Client: My target is an acyl carrier protein from Myxococcaceae: MISLLASTEGRTSSAYSAEAAQHVGQRSINSVPHVCDIVKLVVKDHSGADFESITPEARLIEDLGMDYLDHIEFIMDLEDTFFIEIPDEEAEKIITVGDACDYVIESLPD

The starting nanobody is: EVQLQASGGGFVQPGGSLRLSCAASGAILRTTVEGWFRQAPGKEREFVSAIINGGRETHYYADSVKGRFTISRDNSKNTVYLQMNSLRAEDTATYYCAWLVRVGDDPAYLYWGQGTQVTVSS

This is the structural model for those sequences.
Amino acid sequence: MISLLASTEGRTSSAYSAEAAQHVGQRSINSVPHVCDIVKLVVKDHSGADFESITPEARLIEDLGMDYLDHIEFIMDLEDTFFIEIPDEEAEKIITVGDACDYVIESLPD
Amino acid sequence: EVQLQASGGGFVQPGGSLRLSCAASGAILRTTVEGWFRQAPGKEREFVSAIINGGRETHYYADSVKGRFTISRDNSKNTVYLQMNSLRAEDTATYYCAWLVRVGDDPAYLYWGQGTQVTVSS
Repeated sequence: MISLLASTEGRTSSAYSAEAAQHVGQRSINSVPHVCDIVKLVVKDHSGADFESITPEARLIEDLGMDYLDHIEFIMDLEDTFFIEIPDEEAEKIITVGDACDYVIESLPD
Repeated sequence: EVQLQASGGGFVQPGGSLRLSCAASGAILRTTVEGWFRQAPGKEREFVSAIINGGRETHYYADSVKGRFTISRDNSKNTVYLQMNSLRAEDTATYYCAWLVRVGDDPAYLYWGQGTQVTVSS
């Protein structure tokens, strides 16, 4: 028996117990921290900072060295990567890595 | 329904190699992130490697695996691979693939495969 196939038999029963688990059980895995892992990769791409310095508290411009154009491009890349919209007034509130993570997490279904 | 099937795990001695595969099936997929995470017993699941293609394609690696692991994609098979060379005991973990997928007009979702076990021991 292939272990992946055996695992799928239990795949869905817990996923239907809550409104947040509307999609099949694979989405009910605790994905939220790992969404921020992806956001941090996009931060690294636009800042050149080491992963170690890309903490939730780090400020994109002041701490990680993005300039204004880098920040705009970062916002656009988040929109493209996650298939979301970040209006200008929301983009202005994205100061830290944590701010970016929070916005993306709130924009995705759980 | 999108499903991800991870395979290729096994037992290997230190210094050995394994190649993991993650095949996607289901509805027509629009995806911008295909990656690998791992979880050792008693530890949190951690990032290993990813391909991100929101506009331009970039390959990423955790510092702990850089130079030893290579991520690649075969678009004709909807499959992502993780070539793991120079394996060490600390690479022992369950490896999970994850894809960020948009289905229709819905927001994207982070889908996970079942884990595949990698055990590195002498």

How does it sit?

Consultant: All structures and outcomes here are computed, not measured. Numbering runs sequentially along each chain, not by an antibody scheme.

The nanobody's framework lies against target His34, Asp37 and Leu41. In CDR1, Thr32 hydrogen-bonds to the backbone of target Thr81, and in CDR2, Arg56 forms a salt bridge with target Asp45. CDR3 covers target Phe82 and Phe83 and reaches the target's loop residues Arg27 and Pro109.

Client: The first round edits the binder with T32Y/R102V. What happens?

Consultant: Besides its hydrogen bond, Thr32 touches target Thr81 and Phe83, while Arg102 in CDR3 leans on the same phenylalanine. The pair scores far below the start. No reliable pose emerges, so contacts cannot explain the drop.

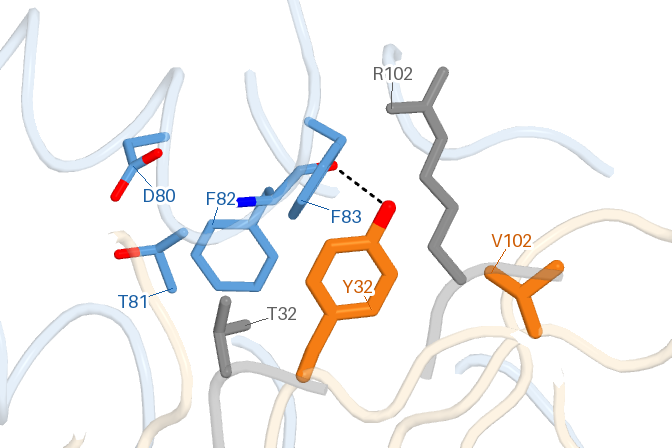
T32Y/R102V is shown with old side chains gray, new ones orange, and target Asp80, Thr81, Phe82 and Phe83 blue. Throughout, dashed lines are the polar contacts of just the one model drawn; some don't hold up in repeat predictions, and the text doesn't count them.

Client: What about I52T/A108Q?

Consultant: Ile52 in CDR2 rests on target Leu41, and Ala108 in CDR3 on target Phe83. This variant ranks lower. The binder shifts, and Gln108 keeps its partner while Thr52 only grazes the leucine, so weaker hydrophobic contact may be the cost.

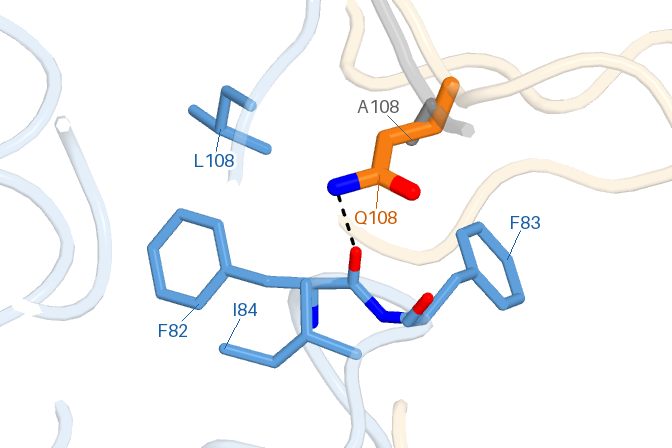
A108Q is shown near target Phe82 and Phe83, with the old binder laid onto the new pose.

Client: And T58S/Y109Q?

Consultant: Thr58 in CDR2 brushes target Asp45, and Tyr109 in CDR3 meets target Arg27 and Pro109. The score is essentially unchanged, so the start remains the working design. Ser58 behaves like the threonine, and Gln109 retains only the proline contact, suggesting that the aromatic ring is dispensable.

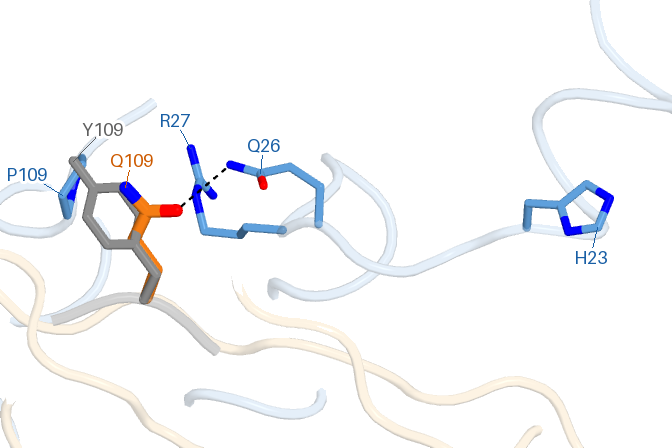
Y109Q is shown beside target Arg27 and Pro109.

Client: How does T32V/G54P fare?

Consultant: Thr32 bonds to the target backbone, and Gly54 in CDR2 skims target Asp77, Asp80 and Thr81. The edits are predicted to impair binding severely. The pose moves, and Pro54 finds no lasting partner. Val32 still touches target Thr81 but has no hydroxyl for the hydrogen bond. That loss may matter, as may proline's constraint on the loop.

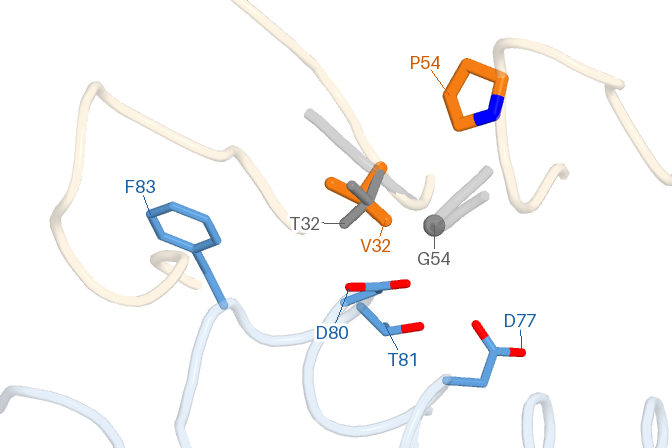
T32V/G54P is shown with target Asp77, Asp80, Thr81 and Phe83.

Client: What does I52L/A108P do?

Consultant: The original residues contact target Leu41 and Phe83, respectively. The variant ranks about level and is not kept. Despite a shifted pose, both contacts survive, and Pro108 also reaches target Leu108. Leucine seems to be a fair substitute for the similarly sized isoleucine.

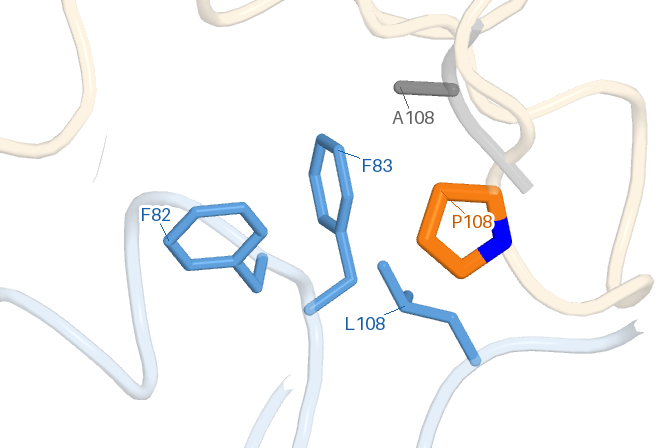
A108P is shown with target Phe82, Phe83 and Leu108.

Client: And T32M/P107L?

Consultant: Thr32 sits against target Thr81 and Phe83, and Pro107 in CDR3 against target Pro109. The result is far inferior by the score. Methionine cannot replace the hydroxyl, but with no trustworthy pose that explanation is conjecture.

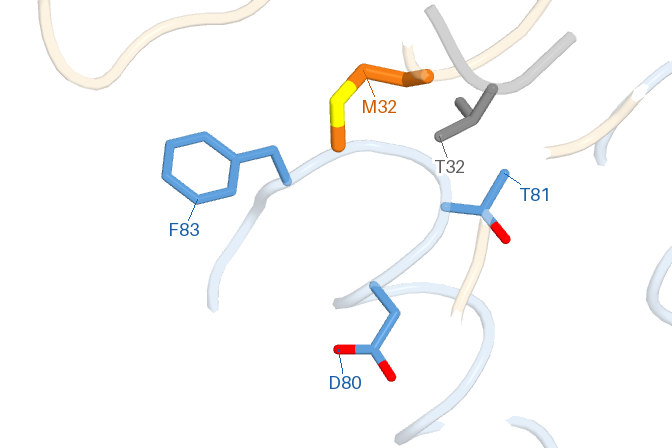
T32M is shown near target Asp80, Thr81 and Phe83.

Client: What about T32Y/Y111W?

Consultant: This replaces the same threonine along with Tyr111, a CDR3 residue touching target Arg27. It ranks far lower, and its placement is uncertain. Both tyrosine variants at position 32 fare badly, hinting that a ring is too bulky there, though neither isolates the edit.

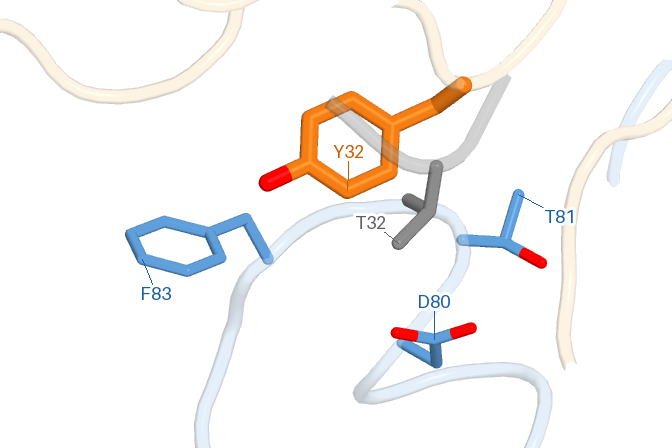
T32Y is shown beside target Asp80, Thr81 and Phe83.

Client: How about T32S/R56H?

Consultant: Thr32 supplies the bond to target Thr81, and Arg56 the salt bridge to target Asp45. The pair scores below the working design. In a shifted pose, Ser32 preserves threonine's contacts, while His56 makes a hydrogen bond in place of the salt bridge. Losing either the charge pair or threonine's methyl group could be responsible.

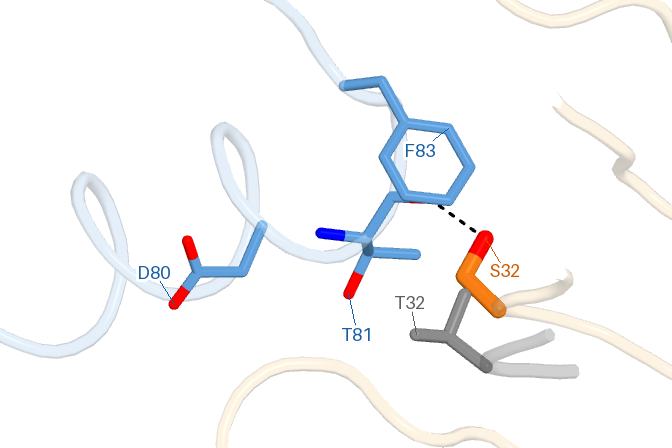
T32S is shown with target Asp80, Thr81 and Phe83.

Client: What happens with G54V/G55R?

Consultant: Both CDR2 glycines lightly touch target Asp77, and Gly54 also skims target Asp80 and Thr81. The edits are predicted to improve binding, and both enter the working design. Val54 settles against target Asp80 and Thr81, and Arg55 forms a salt bridge with target Asp77. Together they probably fill unused space and complement this acidic helix.

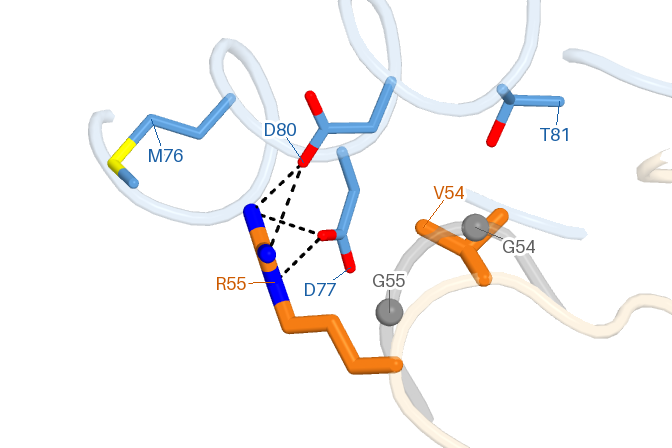
G54V/G55R is shown with target Met76, Asp77, Asp80 and Thr81.

Client: And R55H/P107I?

Consultant: Arg55 holds that new salt bridge, while Pro107 now lies against target Ile84 and Pro109. This round scores far below the working design. The binder moves, His55 hydrogen-bonds to target Asp80 instead, and Ile107 keeps only target Pro109. The lost charge pairing and a less constrained CDR3 are both plausible causes.

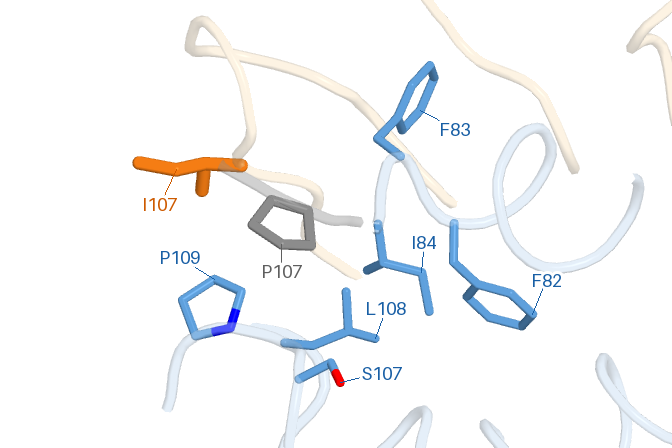
P107I is shown near target Phe83, Ile84 and Pro109.

Client: What does D106M/Y109R give?

Consultant: Asp106 in CDR3 has no stable partner, and Tyr109 touches target Arg27 and Pro109. The ranking hardly changes, and neither edit is kept. Met106 grazes target Phe83 and Pro109. Arg109 bonds to the backbone of target Asp110 but approaches the positive target Arg27, so attraction and repulsion may offset each other.

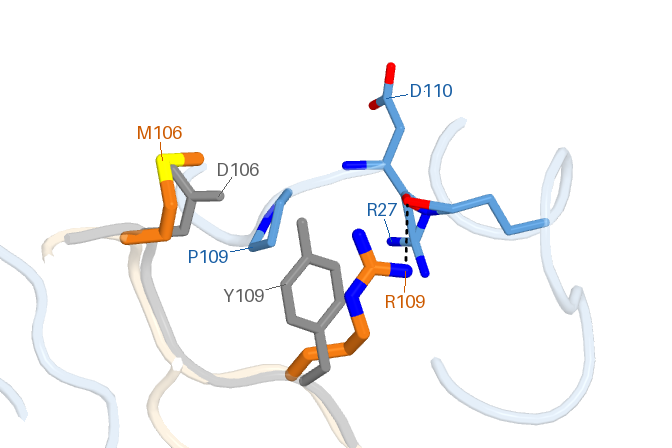
D106M/Y109R is shown with target Arg27, Pro109 and Asp110.

Client: How about V33L/I52V?

Consultant: Val33 in CDR1 meets target Ile38, and Ile52 meets target Leu41 on the same helix. The variant is much inferior by the score. Leu33 keeps its contact, Val52 nearly loses its own, and the pose shifts. This hydrophobic patch appears sensitive to side-chain size, even with conservative swaps.

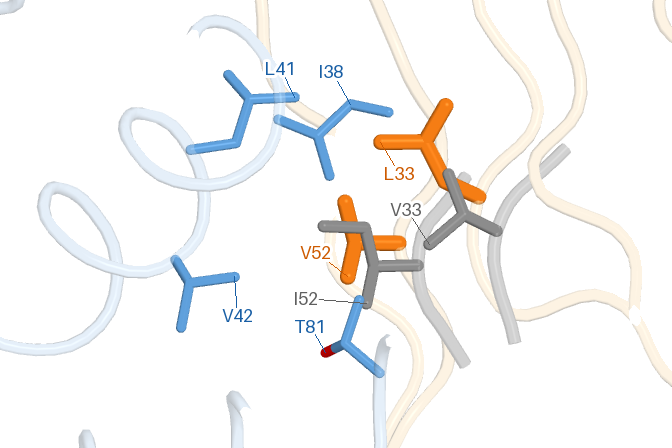
V33L/I52V is shown with target Ile38, Leu41 and Val42.

Client: And A108G/Y109R?

Consultant: Ala108 now touches target Phe82 and Phe83 and shares a backbone hydrogen bond with the former. Tyr109 still meets target Arg27 and Pro109. This pair ranks higher and is carried forward. Gly108 keeps the bond but gives up the packing, Arg109 rests on target Pro109, and framework Trp112 gains target Ile29. Glycine may let the loop settle better, although its effect is not isolated from arginine's.

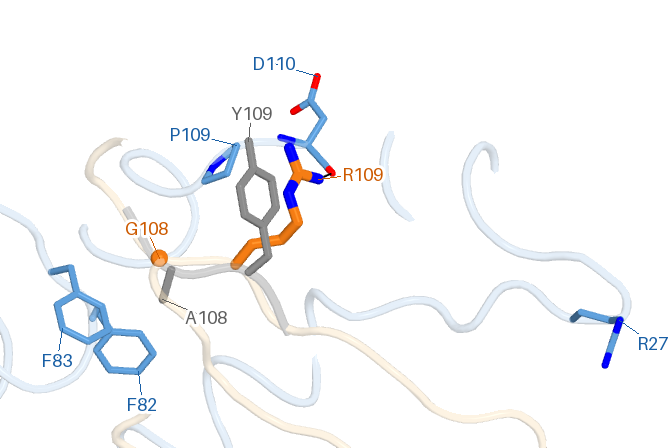
A108G/Y109R is shown with target Arg27, Phe82, Phe83 and Pro109.

Client: What about V54D/D106Q?

Consultant: Val54 sits against target Asp80 and Thr81, and Asp106 just brushes target Phe83. These edits are predicted to impair binding. Gln106 stays marginal, while Asp54 loses valine's contacts and lies near target Asp45. Repulsion between the two acids is a likely contributor.

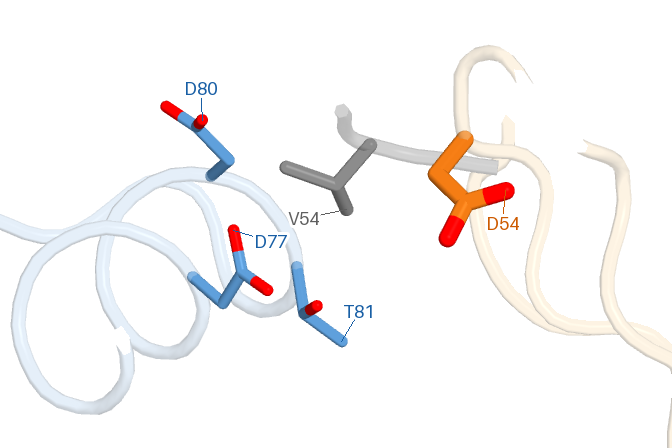
V54D is shown near target Asp77, Asp80 and Thr81.

Client: How does R30S/G108L compare?

Consultant: Arg30 in CDR1 leans on target Phe83, and Gly108 bonds to the backbone of target Phe82. The variant ranks far lower. Ser30 disengages, while Leu108 keeps the bond and touches both phenylalanines. The pose shifts, however, and binder Thr32 loses target Phe83. Leucine's bulk may displace its neighbors, or the missing arginine may matter more.

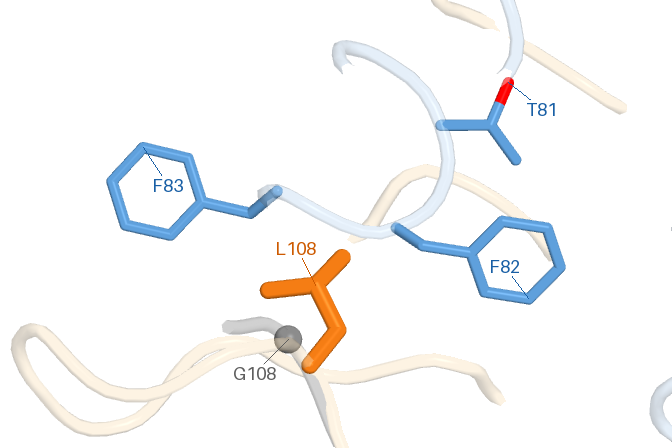
G108L is shown with target Thr81, Phe82 and Phe83.

Client: And R102Q/D106G?

Consultant: Arg102 lies against target Phe83, which Asp106 only grazes. The pair is superior by the score and joins the working design. Gln102 and Gly106 touch the target just as their predecessors do, so the contacts leave the gain unexplained.

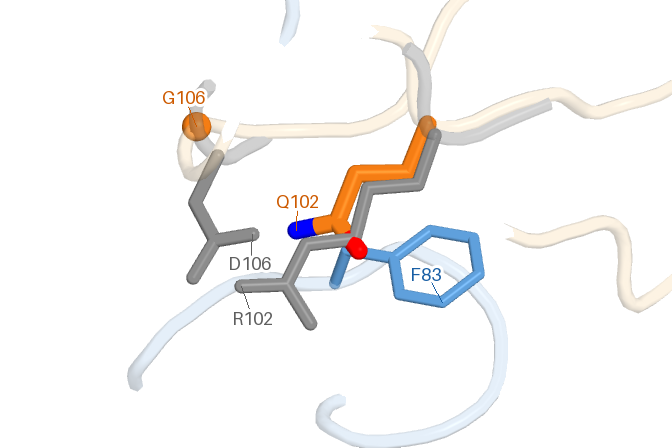
R102Q/D106G is shown beside target Phe83.

Client: What happens with E34M/N53T?

Consultant: Neither Glu34 in CDR1 nor Asn53 in CDR2 has a consistent target contact. The variant scores about the same and is not adopted. The replacements also stay out of contact, though binder Arg56 loses its salt bridge to target Asp45, suggesting that this bridge is not essential.

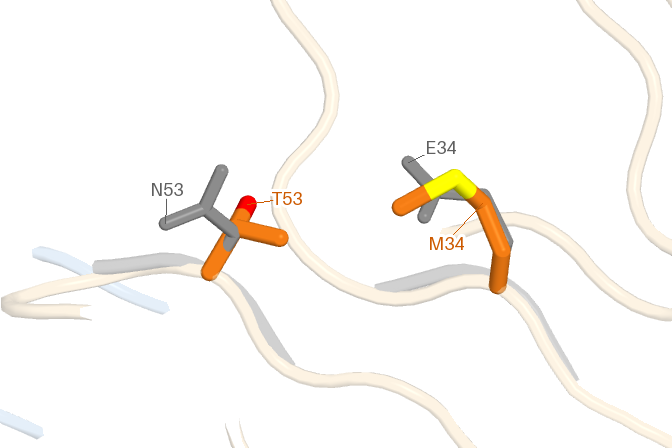
E34M/N53T is shown with no target residue close enough to draw.

Client: Which design is best overall?

Consultant: The one carrying G54V/G55R/R102Q/D106G/A108G/Y109R, which scores far above the start and has a confidently predicted interface: EVQLQASGGGFVQPGGSLRLSCAASGAILRTTVEGWFRQAPGKEREFVSAIINVRRETHYYADSVKGRFTISRDNSKNTVYLQMNSLRAEDTATYYCAWLVQVGDGPGRLYWGQGTQVTVSS

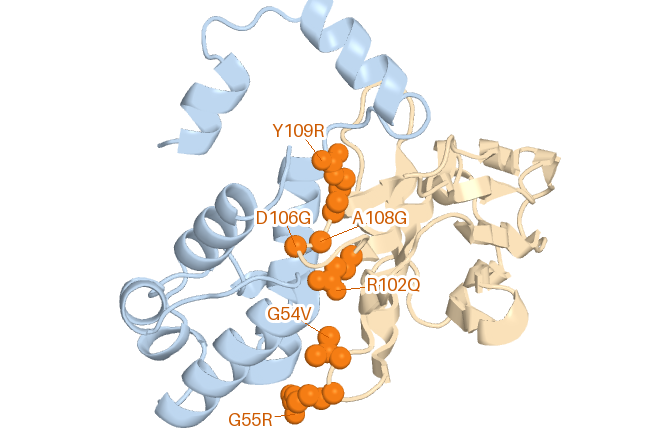
The whole final complex is shown with the target pale blue, the binder pale orange, and side chains differing from the start as orange spheres.

Client: So what does this target want from a binder?

Consultant: The edits come in pairs, so preferences at single positions are inferences. The predictions favor keeping Thr32, which is small and bonds to the backbone of target Thr81; every variant replacing it ranks lower. Against target Ile38 and Leu41, they favor closely fitted hydrophobic residues: valine at 33, and isoleucine or leucine at 52. Framework Phe37, Phe47, Tyr60 and Trp112 also cover that helical face, though no round tests them.

In CDR2, they favor valine at 54 and arginines at 55 and 56, facing target Asp77 and Asp45. Around target Phe82 and Phe83, the preferred binder combines Arg30, Gln102, Pro107 and a backbone hydrogen bond from Gly108, while positions 106 and 109 tolerate more variety.

The predictions argue against an acid or proline at 54, histidine at 55 or 56, shorter side chains at 52, and bulky ones at 32 or 108.